Minibinder substitutions against a retrotransposon gag domain-containing protein

The target is the retrotransposon gag domain-containing protein from Austropuccinia psidii MF-1.

Target sequence: MMGQLTQEVSPRDTSKDPAFKTPSMNAPDSFDGTKAYRLRGFIQYCQLIFHNYQASFFSDKKKVLYSTSFLTGRAGKWIEPYLSNISNEDPFYLLENWKLFETQLFTLFGDPNEVRKAEEELENLRMKESGHVSLYIADFRSLMSRIGDLGERAYIDVYRRGLASRLLEQLASNPGNFDSLQELMEIKLELDTRYHERQKEKGSPQEKKPPISGSNSSKNPQISS

Starting binder, the first baseline: MKLDKDVAAFLLSFVEGESHEEGMRILFDYFMEAGTDDLAYSIFRVMIAKMNKGLEGIRELLQ

Modelled complex:
């Protein structure tokens, strides 16, 4: 029988509940394996769901089964033999190992050119010298999501290289060990705020230059919604 | 892991009168609450059958 489904665990679906319009946890869009550029978003959304429902997803098998329910087309055909053989102790631990499943999806349906393009964009990302670091951080995080896990140190090194020179000089006054990208970003946000406050204090004086050329609306359209 | 056909038959009877979308939502909610991998697997098989074949897929699952 149904094991220990809580007997009244009716699907939490009480139609009289105003919070019933729970928009944040819609199911993932299906992934059919024909649009490689959508794969990373699919995986990341599944992982967001696992994070928000941790009590339901402490088992890798349940994570993989959940995700496979949204595989269609070519991806569905790929996983189908594994689903057919799961009851025979088959083989693979594919359905029991999230990391292996994820890796196989990227190997079979991913686009290495998409990741390389995002890495190239990240390598070339620079904040404008008079710009706000908050905008640089937003662009940086967007590219991180397209690239995936390069390792914290690698991201820190690339992040530092794109900072305005004034923020790099201020690192000398705090040469501490930056083991966390988040901490580095927070420090740079604070320093940037003080810089712009000081520019307002001095700003009236004599430096009336045209806007810096980066005001050509944006070289990075990824900031648009 | 083996399909539990008694669970599958129960779930089918529970969602049979619902629209496809509502039945899938009910199955999903049971899947999220499943306390064991065997139970989650049985619910998952019913979800897949309903998604791909509707009622006929579920009947085939129970053969």
């Amino acid at each position: 029988m149904m094991g220990q489904l809580t007997q009244e665990v009716s699907p939490r679906d009480t139609s009289k509940d105003p919070a019933f319009k729970t928009p944040s946890m819609n199911a993932p869009d299906s992934f059919d394996g024909t649009k490689a550029y959508r794969l990373r978003g699919f995986i990341q959304y599944c992982q967001l769901i696992f994070h928000n429902y941790q009590a339901s997803f402490f088992s890798d098998k349940k994570k993989v089964l959940y995700s496979t329910s949204f595989l269609t087309g070519r991806a569905g055909k790929w996983i189908e033999p594994y689903l057919s053989n799961i009851s025979n102790e088959d083989p693979f631990y594919l359905l029991e190992n999230w990391k292996l499943f994820e890796t196989q999806l990227f190997t079979l349906f991913g686009d290495p050119n998409e990741v390389r393009k995002a890495e190239e964009e990240l390598e070339n990302l620079r904040m404008k010298e008079s710009g706000h670091v908050s905008l640089y951080i937003a662009d940086f995080r967007s590219l991180m999501s397209r690239i995936g896990d390069l390792g914290e140190r690698a991201y820190i090194d690339v992040y530092r290289r794109g900072l305005a020179s004034r923020l790099l000089e201020q690192l000398a006054s705090n040469p501490g060990n930056f083991d966390s990208l988040q901490e580095l970003m927070e420090i740079k946000l604070e320093l940037d705020t003080r810089y712009h406050e000081r520019q307002k204090e001095k700003g009236s004086p004599q430096e009336k230059k045209p806007p810096i050329s980066g005001s050509n609306s944006s070289k990075n359209p990824q900031i648009s919604s | 892991m083996k399909l539990d056909k008694d669970v599958a038959a129960f779930l089918l009877s529970f969602v049979e009168g619902e629209s496809h979308e509502e039945g899938m939502r009910i199955l999903f909610d049971y899947f999220m609450e499943a306390g064991t991998d065997d139970l989650a697997y049985s619910i998952f098989r019913v979800m897949i059958a309903k998604m791909n074949k509707g009622l006929e897929g579920i009947r085939e699952l129970l053969q």

All structures here, and all gains or losses in binding, are computed rather than measured.

The first design makes F28I in the binder's second helix, where Phe28 rests against target Tyr66. Following this substitution, the binder is predicted to bind much more weakly. No reliable bound arrangement emerges. In this setting, the smaller, branched isoleucine may be unable to replace the contact between aromatic rings.

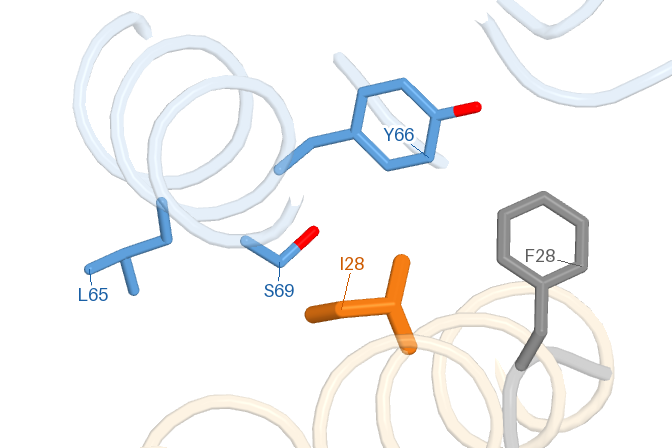
Binder F28I, with the old side chain gray, the new one orange, and target Leu65, Tyr66 and Ser69 blue. Only one of the repeated predictions is pictured each time, with dashes for its possible hydrogen bonds; the text counts only contacts that most of the models share.

A40Y changes binder Ala40, which sits in the third helix against target Lys62. The predicted effect on binding is strongly unfavorable. The binder's placement becomes uncertain, plausibly because a tyrosine ring cannot fit where a methyl group meets the target.

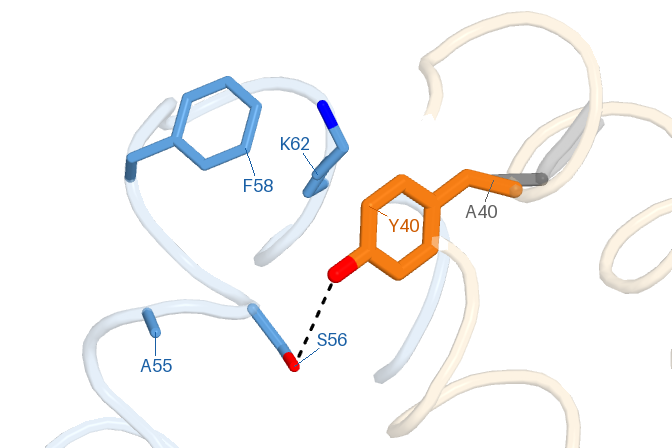
Binder A40Y with target Ala55, Ser56, Phe58 and Lys62.

The next design pairs L11D with M51F. Binder Leu11, in the first helix, has no consistent target contact, and Met51, in the third, only grazes target Ser69. This form is predicted to perform worse than the baseline. It has no dependable pose. Aspartate could disturb the binder's own hydrophobic packing, but neither substitution is tested alone.

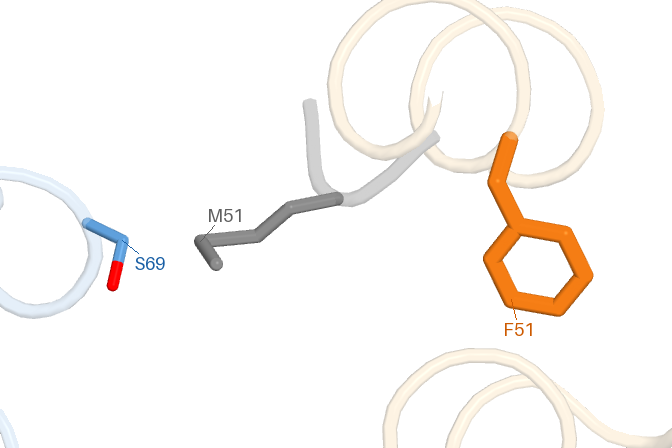
Binder M51F overlaid on the earlier design's pose, with target Ser69.

I26E and M51N replace binder Ile26, a second-helix residue with no regular target partner, and Met51, which brushes target Ser69. With both in place, modelled binding is much weaker. The complex is poorly defined, and the old contacts do not explain why. Making two hydrophobic residues polar may destabilize the binder's fold.

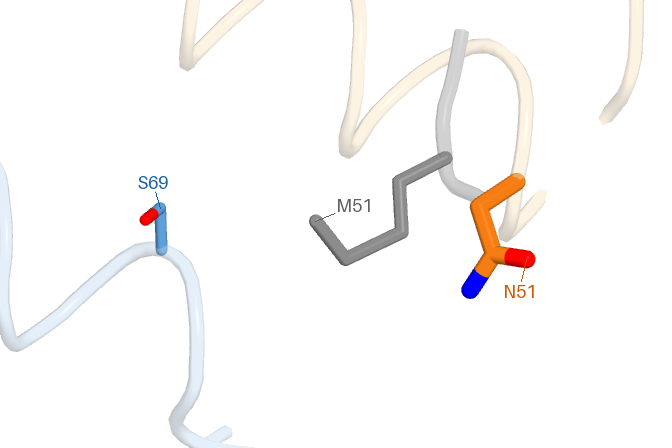
Binder M51N overlaid on the earlier design's pose, with target Ser69.

M1Y and A40W alter binder Met1, in a loop touching target Lys61, and Ala40, beside target Lys62. The computed call is strongly unfavorable. The binder finds no clear seat on the target. Crowding at position 40 would agree with the tyrosine result there, though M1Y may also contribute.

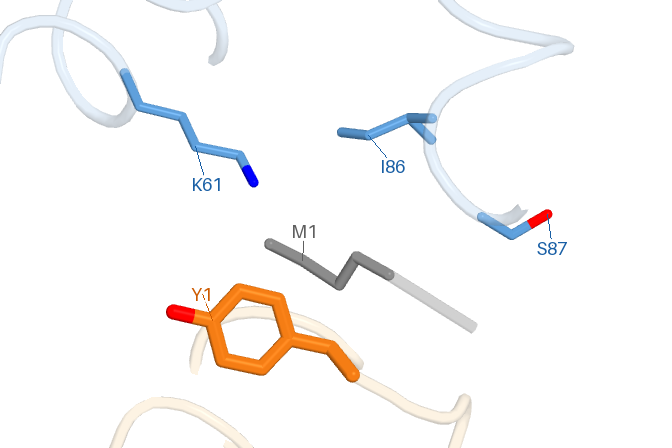
Binder M1Y with target Lys61, Ile86 and Ser87.

Y30E and F44P come together. Binder Tyr30, in the second helix, touches target Leu5, while Phe44, in the third, lies against target Leu65, Thr68, Ser69 and Leu83. This form is expected to perform far worse than the baseline. Its contacts cannot be assigned reliably. Proline probably disrupts the helix, and glutamate is a poor partner for leucine, but their effects are not separated.

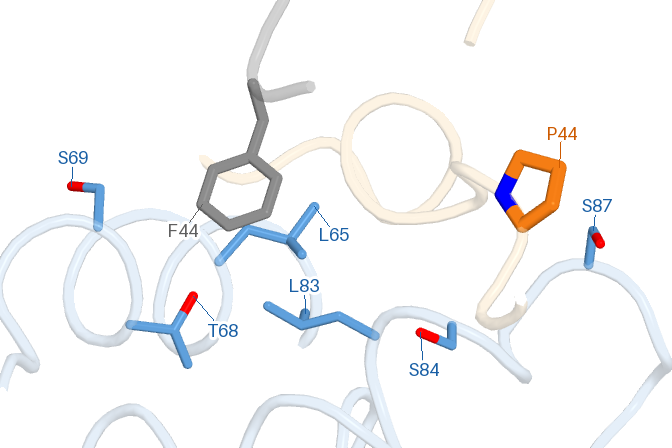
Binder F44P overlaid on the earlier design's pose, with target residues including Leu65, Thr68, Ser69 and Leu83.

F44A removes the same binder ring from among target Leu65, Thr68, Ser69 and Leu83. Following F44A, predicted binding is much stronger, and this design becomes the baseline. Ala44 touches only Leu65, and the binder shifts to add packing between its Met32 and target Ser56, its Tyr41 and target Leu83, and its Ile48 and target Thr68. The ring seems to have propped the surfaces apart, whereas alanine lets them settle while preserving the helix.

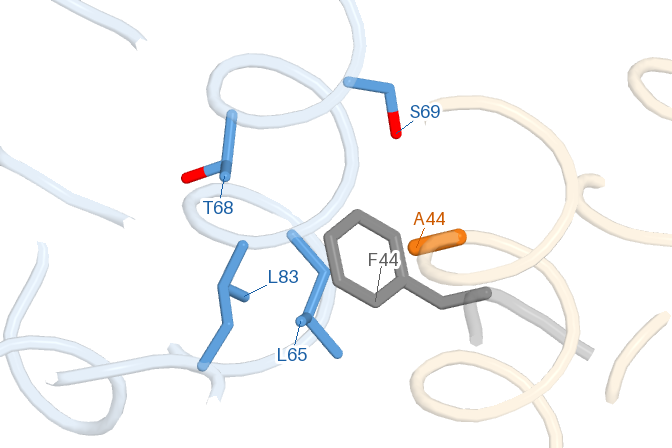
Binder F44A with target Leu65, Thr68, Ser69 and Leu83.

On this baseline, M1Y alone replaces the binder methionine that lies along target Lys61. The prediction is strongly unfavorable. No well-defined complex results. Flexible methionine may follow the lysine's hydrocarbon stem in a way that a rigid ring cannot.

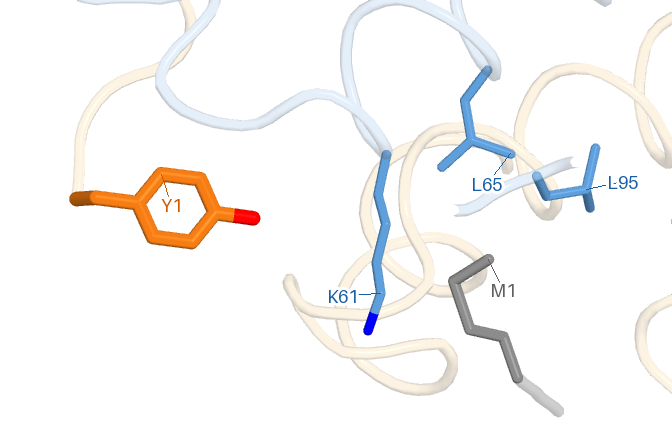
Binder M1Y overlaid on the earlier design's pose, with target Lys61, Leu65 and Leu95.

R45V and M51V both fall in the binder's third helix, where Arg45 contacts target Leu83 and Met51 now contacts target Phe70. This form is modelled as performing far worse than the baseline. Its position on the target is unresolved. Valine has less reach and a lower helix preference than either original residue, which could matter at either site.

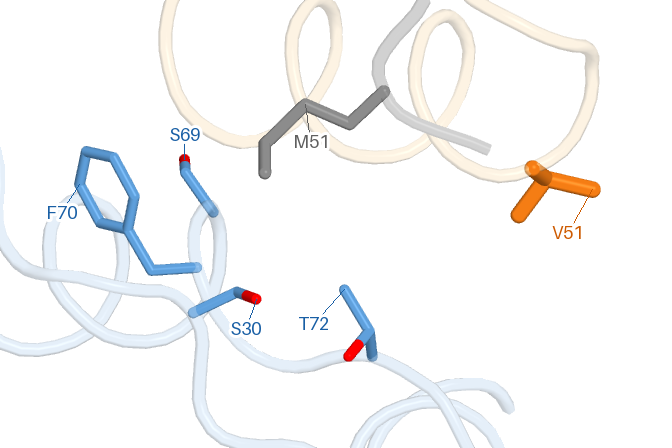
Binder M51V overlaid on the earlier design's pose, with target Ser30, Ser69, Phe70 and Thr72.

D29H changes binder Asp29, a second-helix residue with no persistent target contact. After this substitution, the binder is predicted to bind much more weakly. There is no trustworthy pose, and the contacts offer no explanation for the loss.

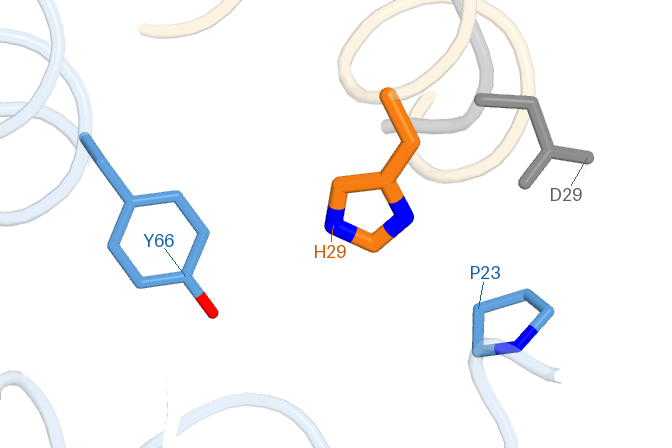
Binder D29H overlaid on the earlier design's pose, with target Pro23 and Tyr66.

Y41I replaces binder Tyr41, in the third helix, which presses against target Leu65 and Leu83 and hydrogen bonds to the Leu83 backbone. The computed effect is strongly unfavorable. Ile41 instead meets target Lys61 and Ile86, and the binder moves. Its Phe28, Leu39 and Arg45 pick up target Phe70, Val9 and Ile86, respectively, while its Ile48 leaves target Thr68 and Ser69. Tyrosine's ring and hydrogen bond probably hold the helix in a way that the added contacts cannot match.

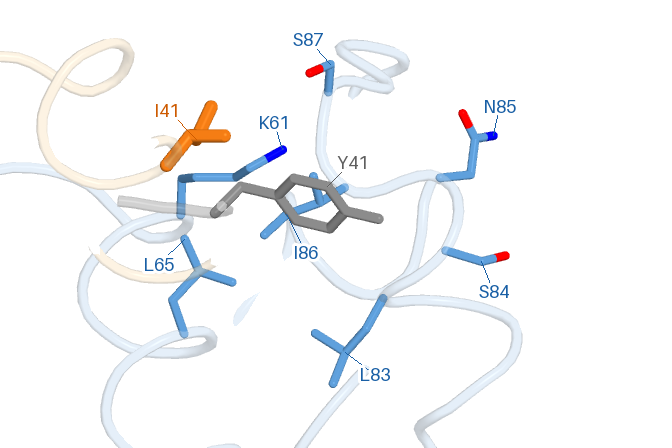
Binder Y41I with target residues including Lys61, Leu65, Leu83 and Ile86.

D37E and M51K alter the binder's third helix, where Asp37 hydrogen bonds to target Ser59 and touches Lys61, and Met51 meets target Phe70. This form is predicted to fall far below the baseline. Its binding arrangement is unclear. The longer glutamate may misplace the hydrogen bond, or lysine's charge may suit the nonpolar contact poorly.

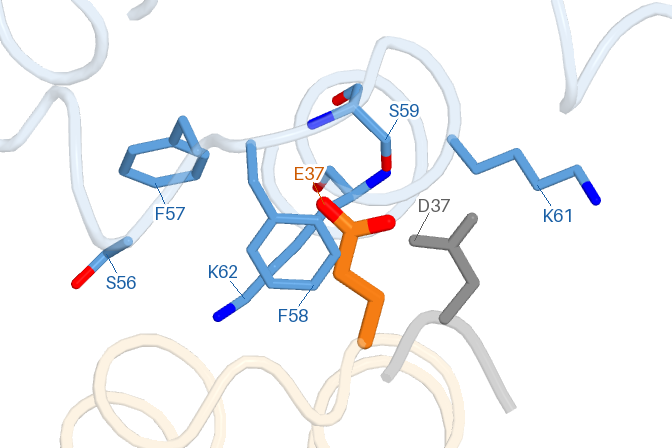
Binder D37E overlaid on the earlier design's pose, with target residues including Ser59, Lys61 and Lys62.

F31E and M32Y change neighbors in the binder's second helix. Phe31 nestles against target Lys62, Leu65 and Tyr66, and Met32 against target Tyr53, Ser56 and Phe57. Both make backbone hydrogen bonds to Lys62, and Met32 also to Ser56. Following these substitutions, expected binding is much weaker. No convincing pose remains. A charge in a largely hydrophobic site is a likely cost, and tyrosine may also fit poorly where methionine could bend.

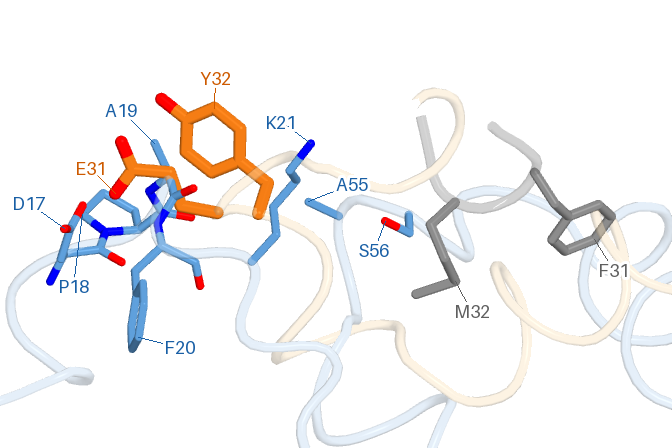
Binder F31E and M32Y overlaid on the earlier design's pose, with target residues including Phe20, Lys21, Ala55 and Ser56.

E33R is paired with R45H. Binder Glu33, in the second helix, forms a salt bridge with target Lys21, and binder Arg45 touches target Leu83. The predicted call is unfavorable. Arg33 now lies against target Thr14, while His45 keeps the Leu83 contact and adds a hydrogen bond to its backbone. Losing the salt bridge through charge reversal may outweigh that addition, though neither change is isolated.

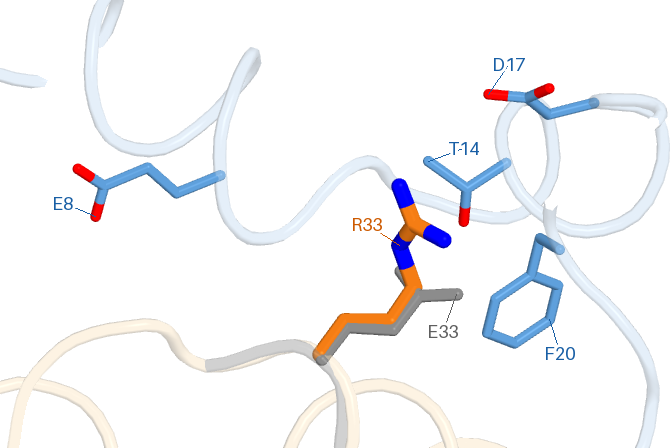
Binder E33R, with the old binder overlaid on the new pose, and target Glu8, Thr14, Asp17 and Phe20.

F31M exchanges the binder ring that meets target Lys62, Leu65 and Tyr66 for a flexible chain. This form is predicted to perform far worse than the baseline. It cannot be placed with confidence. Because methionine is also nonpolar, the site appears to need phenylalanine's flat aromatic shape as well as its hydrophobicity.

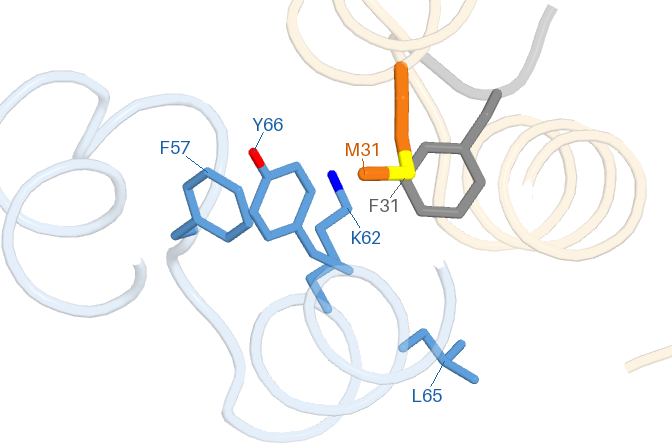
Binder F31M with target Phe57, Lys62, Leu65 and Tyr66.

F14E is combined with F28I. Binder Phe14, in the first helix, has no lasting target contact, and Phe28 rests against target Tyr66. Following the pair, predicted binding is stronger, and both are kept. Glu14 only skims target Arg12, perhaps with some charge attraction, and Ile28 packs against target Phe70. F28I alone is strongly unfavorable in the starting binder, so its effect probably depends on the shift accompanying F44A, on Glu14, or on both. Neither substitution can be credited separately.

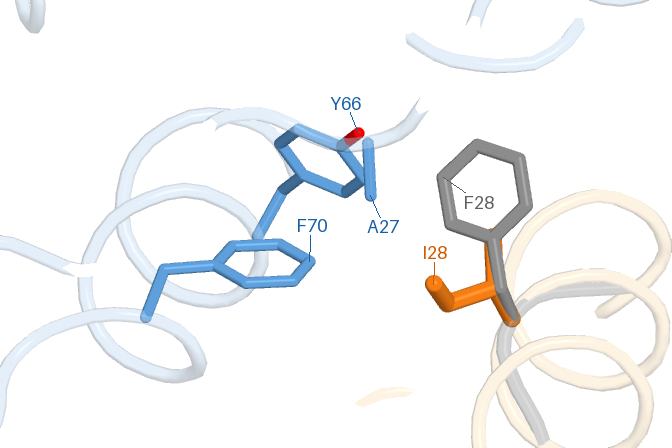
Binder F28I, with the old binder overlaid on the new pose, and target Ala27, Tyr66 and Phe70.

The best design overall carries F14E, F28I and F44A. It is predicted to bind far better than the start, with a confidently modelled interface.

Final sequence: MKLDKDVAAFLLSEVEGESHEEGMRILIDYFMEAGTDDLAYSIARVMIAKMNKGLEGIRELLQ

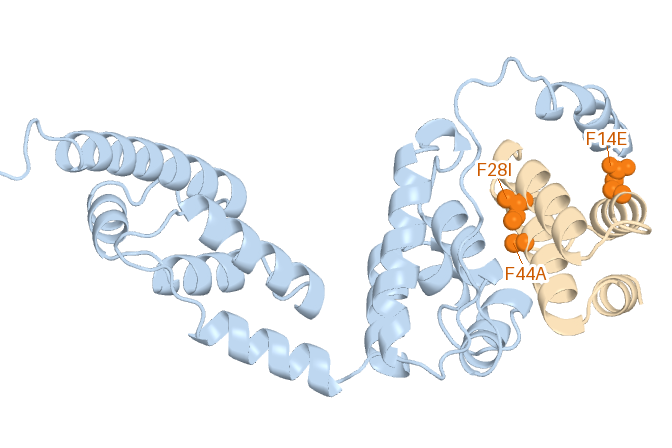
The whole final complex, with the target pale blue, the binder pale orange, and side chains that differ from the start as orange spheres.

The predictions favor a binder whose second and third helices cover the target surface around Lys62, Leu65 and Tyr66. In the second helix, this means aromatic Phe31 against those residues and flexible, nonpolar Met32 against target Tyr53 and Phe57, both with backbone hydrogen bonds to target Lys62. In the third, it means Asp37 bonding to target Ser59, Tyr41 reaching target Leu83, and small alanines at positions 40 and 44. Around this center, binder Met1 meets target Lys61 and Leu95, binder Ile28 and Met47 meet target Phe70, and binder Ile48 meets target Thr68 and Ser69. Ile28 is supported only alongside Ala44 and Glu14.

The predictions disfavor bulky rings at binder positions 40 and 44, tyrosine at 1, histidine at 29, and trading the rings at 31 and 41 for nonaromatic chains. Paired substitutions also caution, less conclusively, against proline in the third helix, reversing the charge of binder Glu33, replacing Met51, or putting charges at Leu11 and Ile26.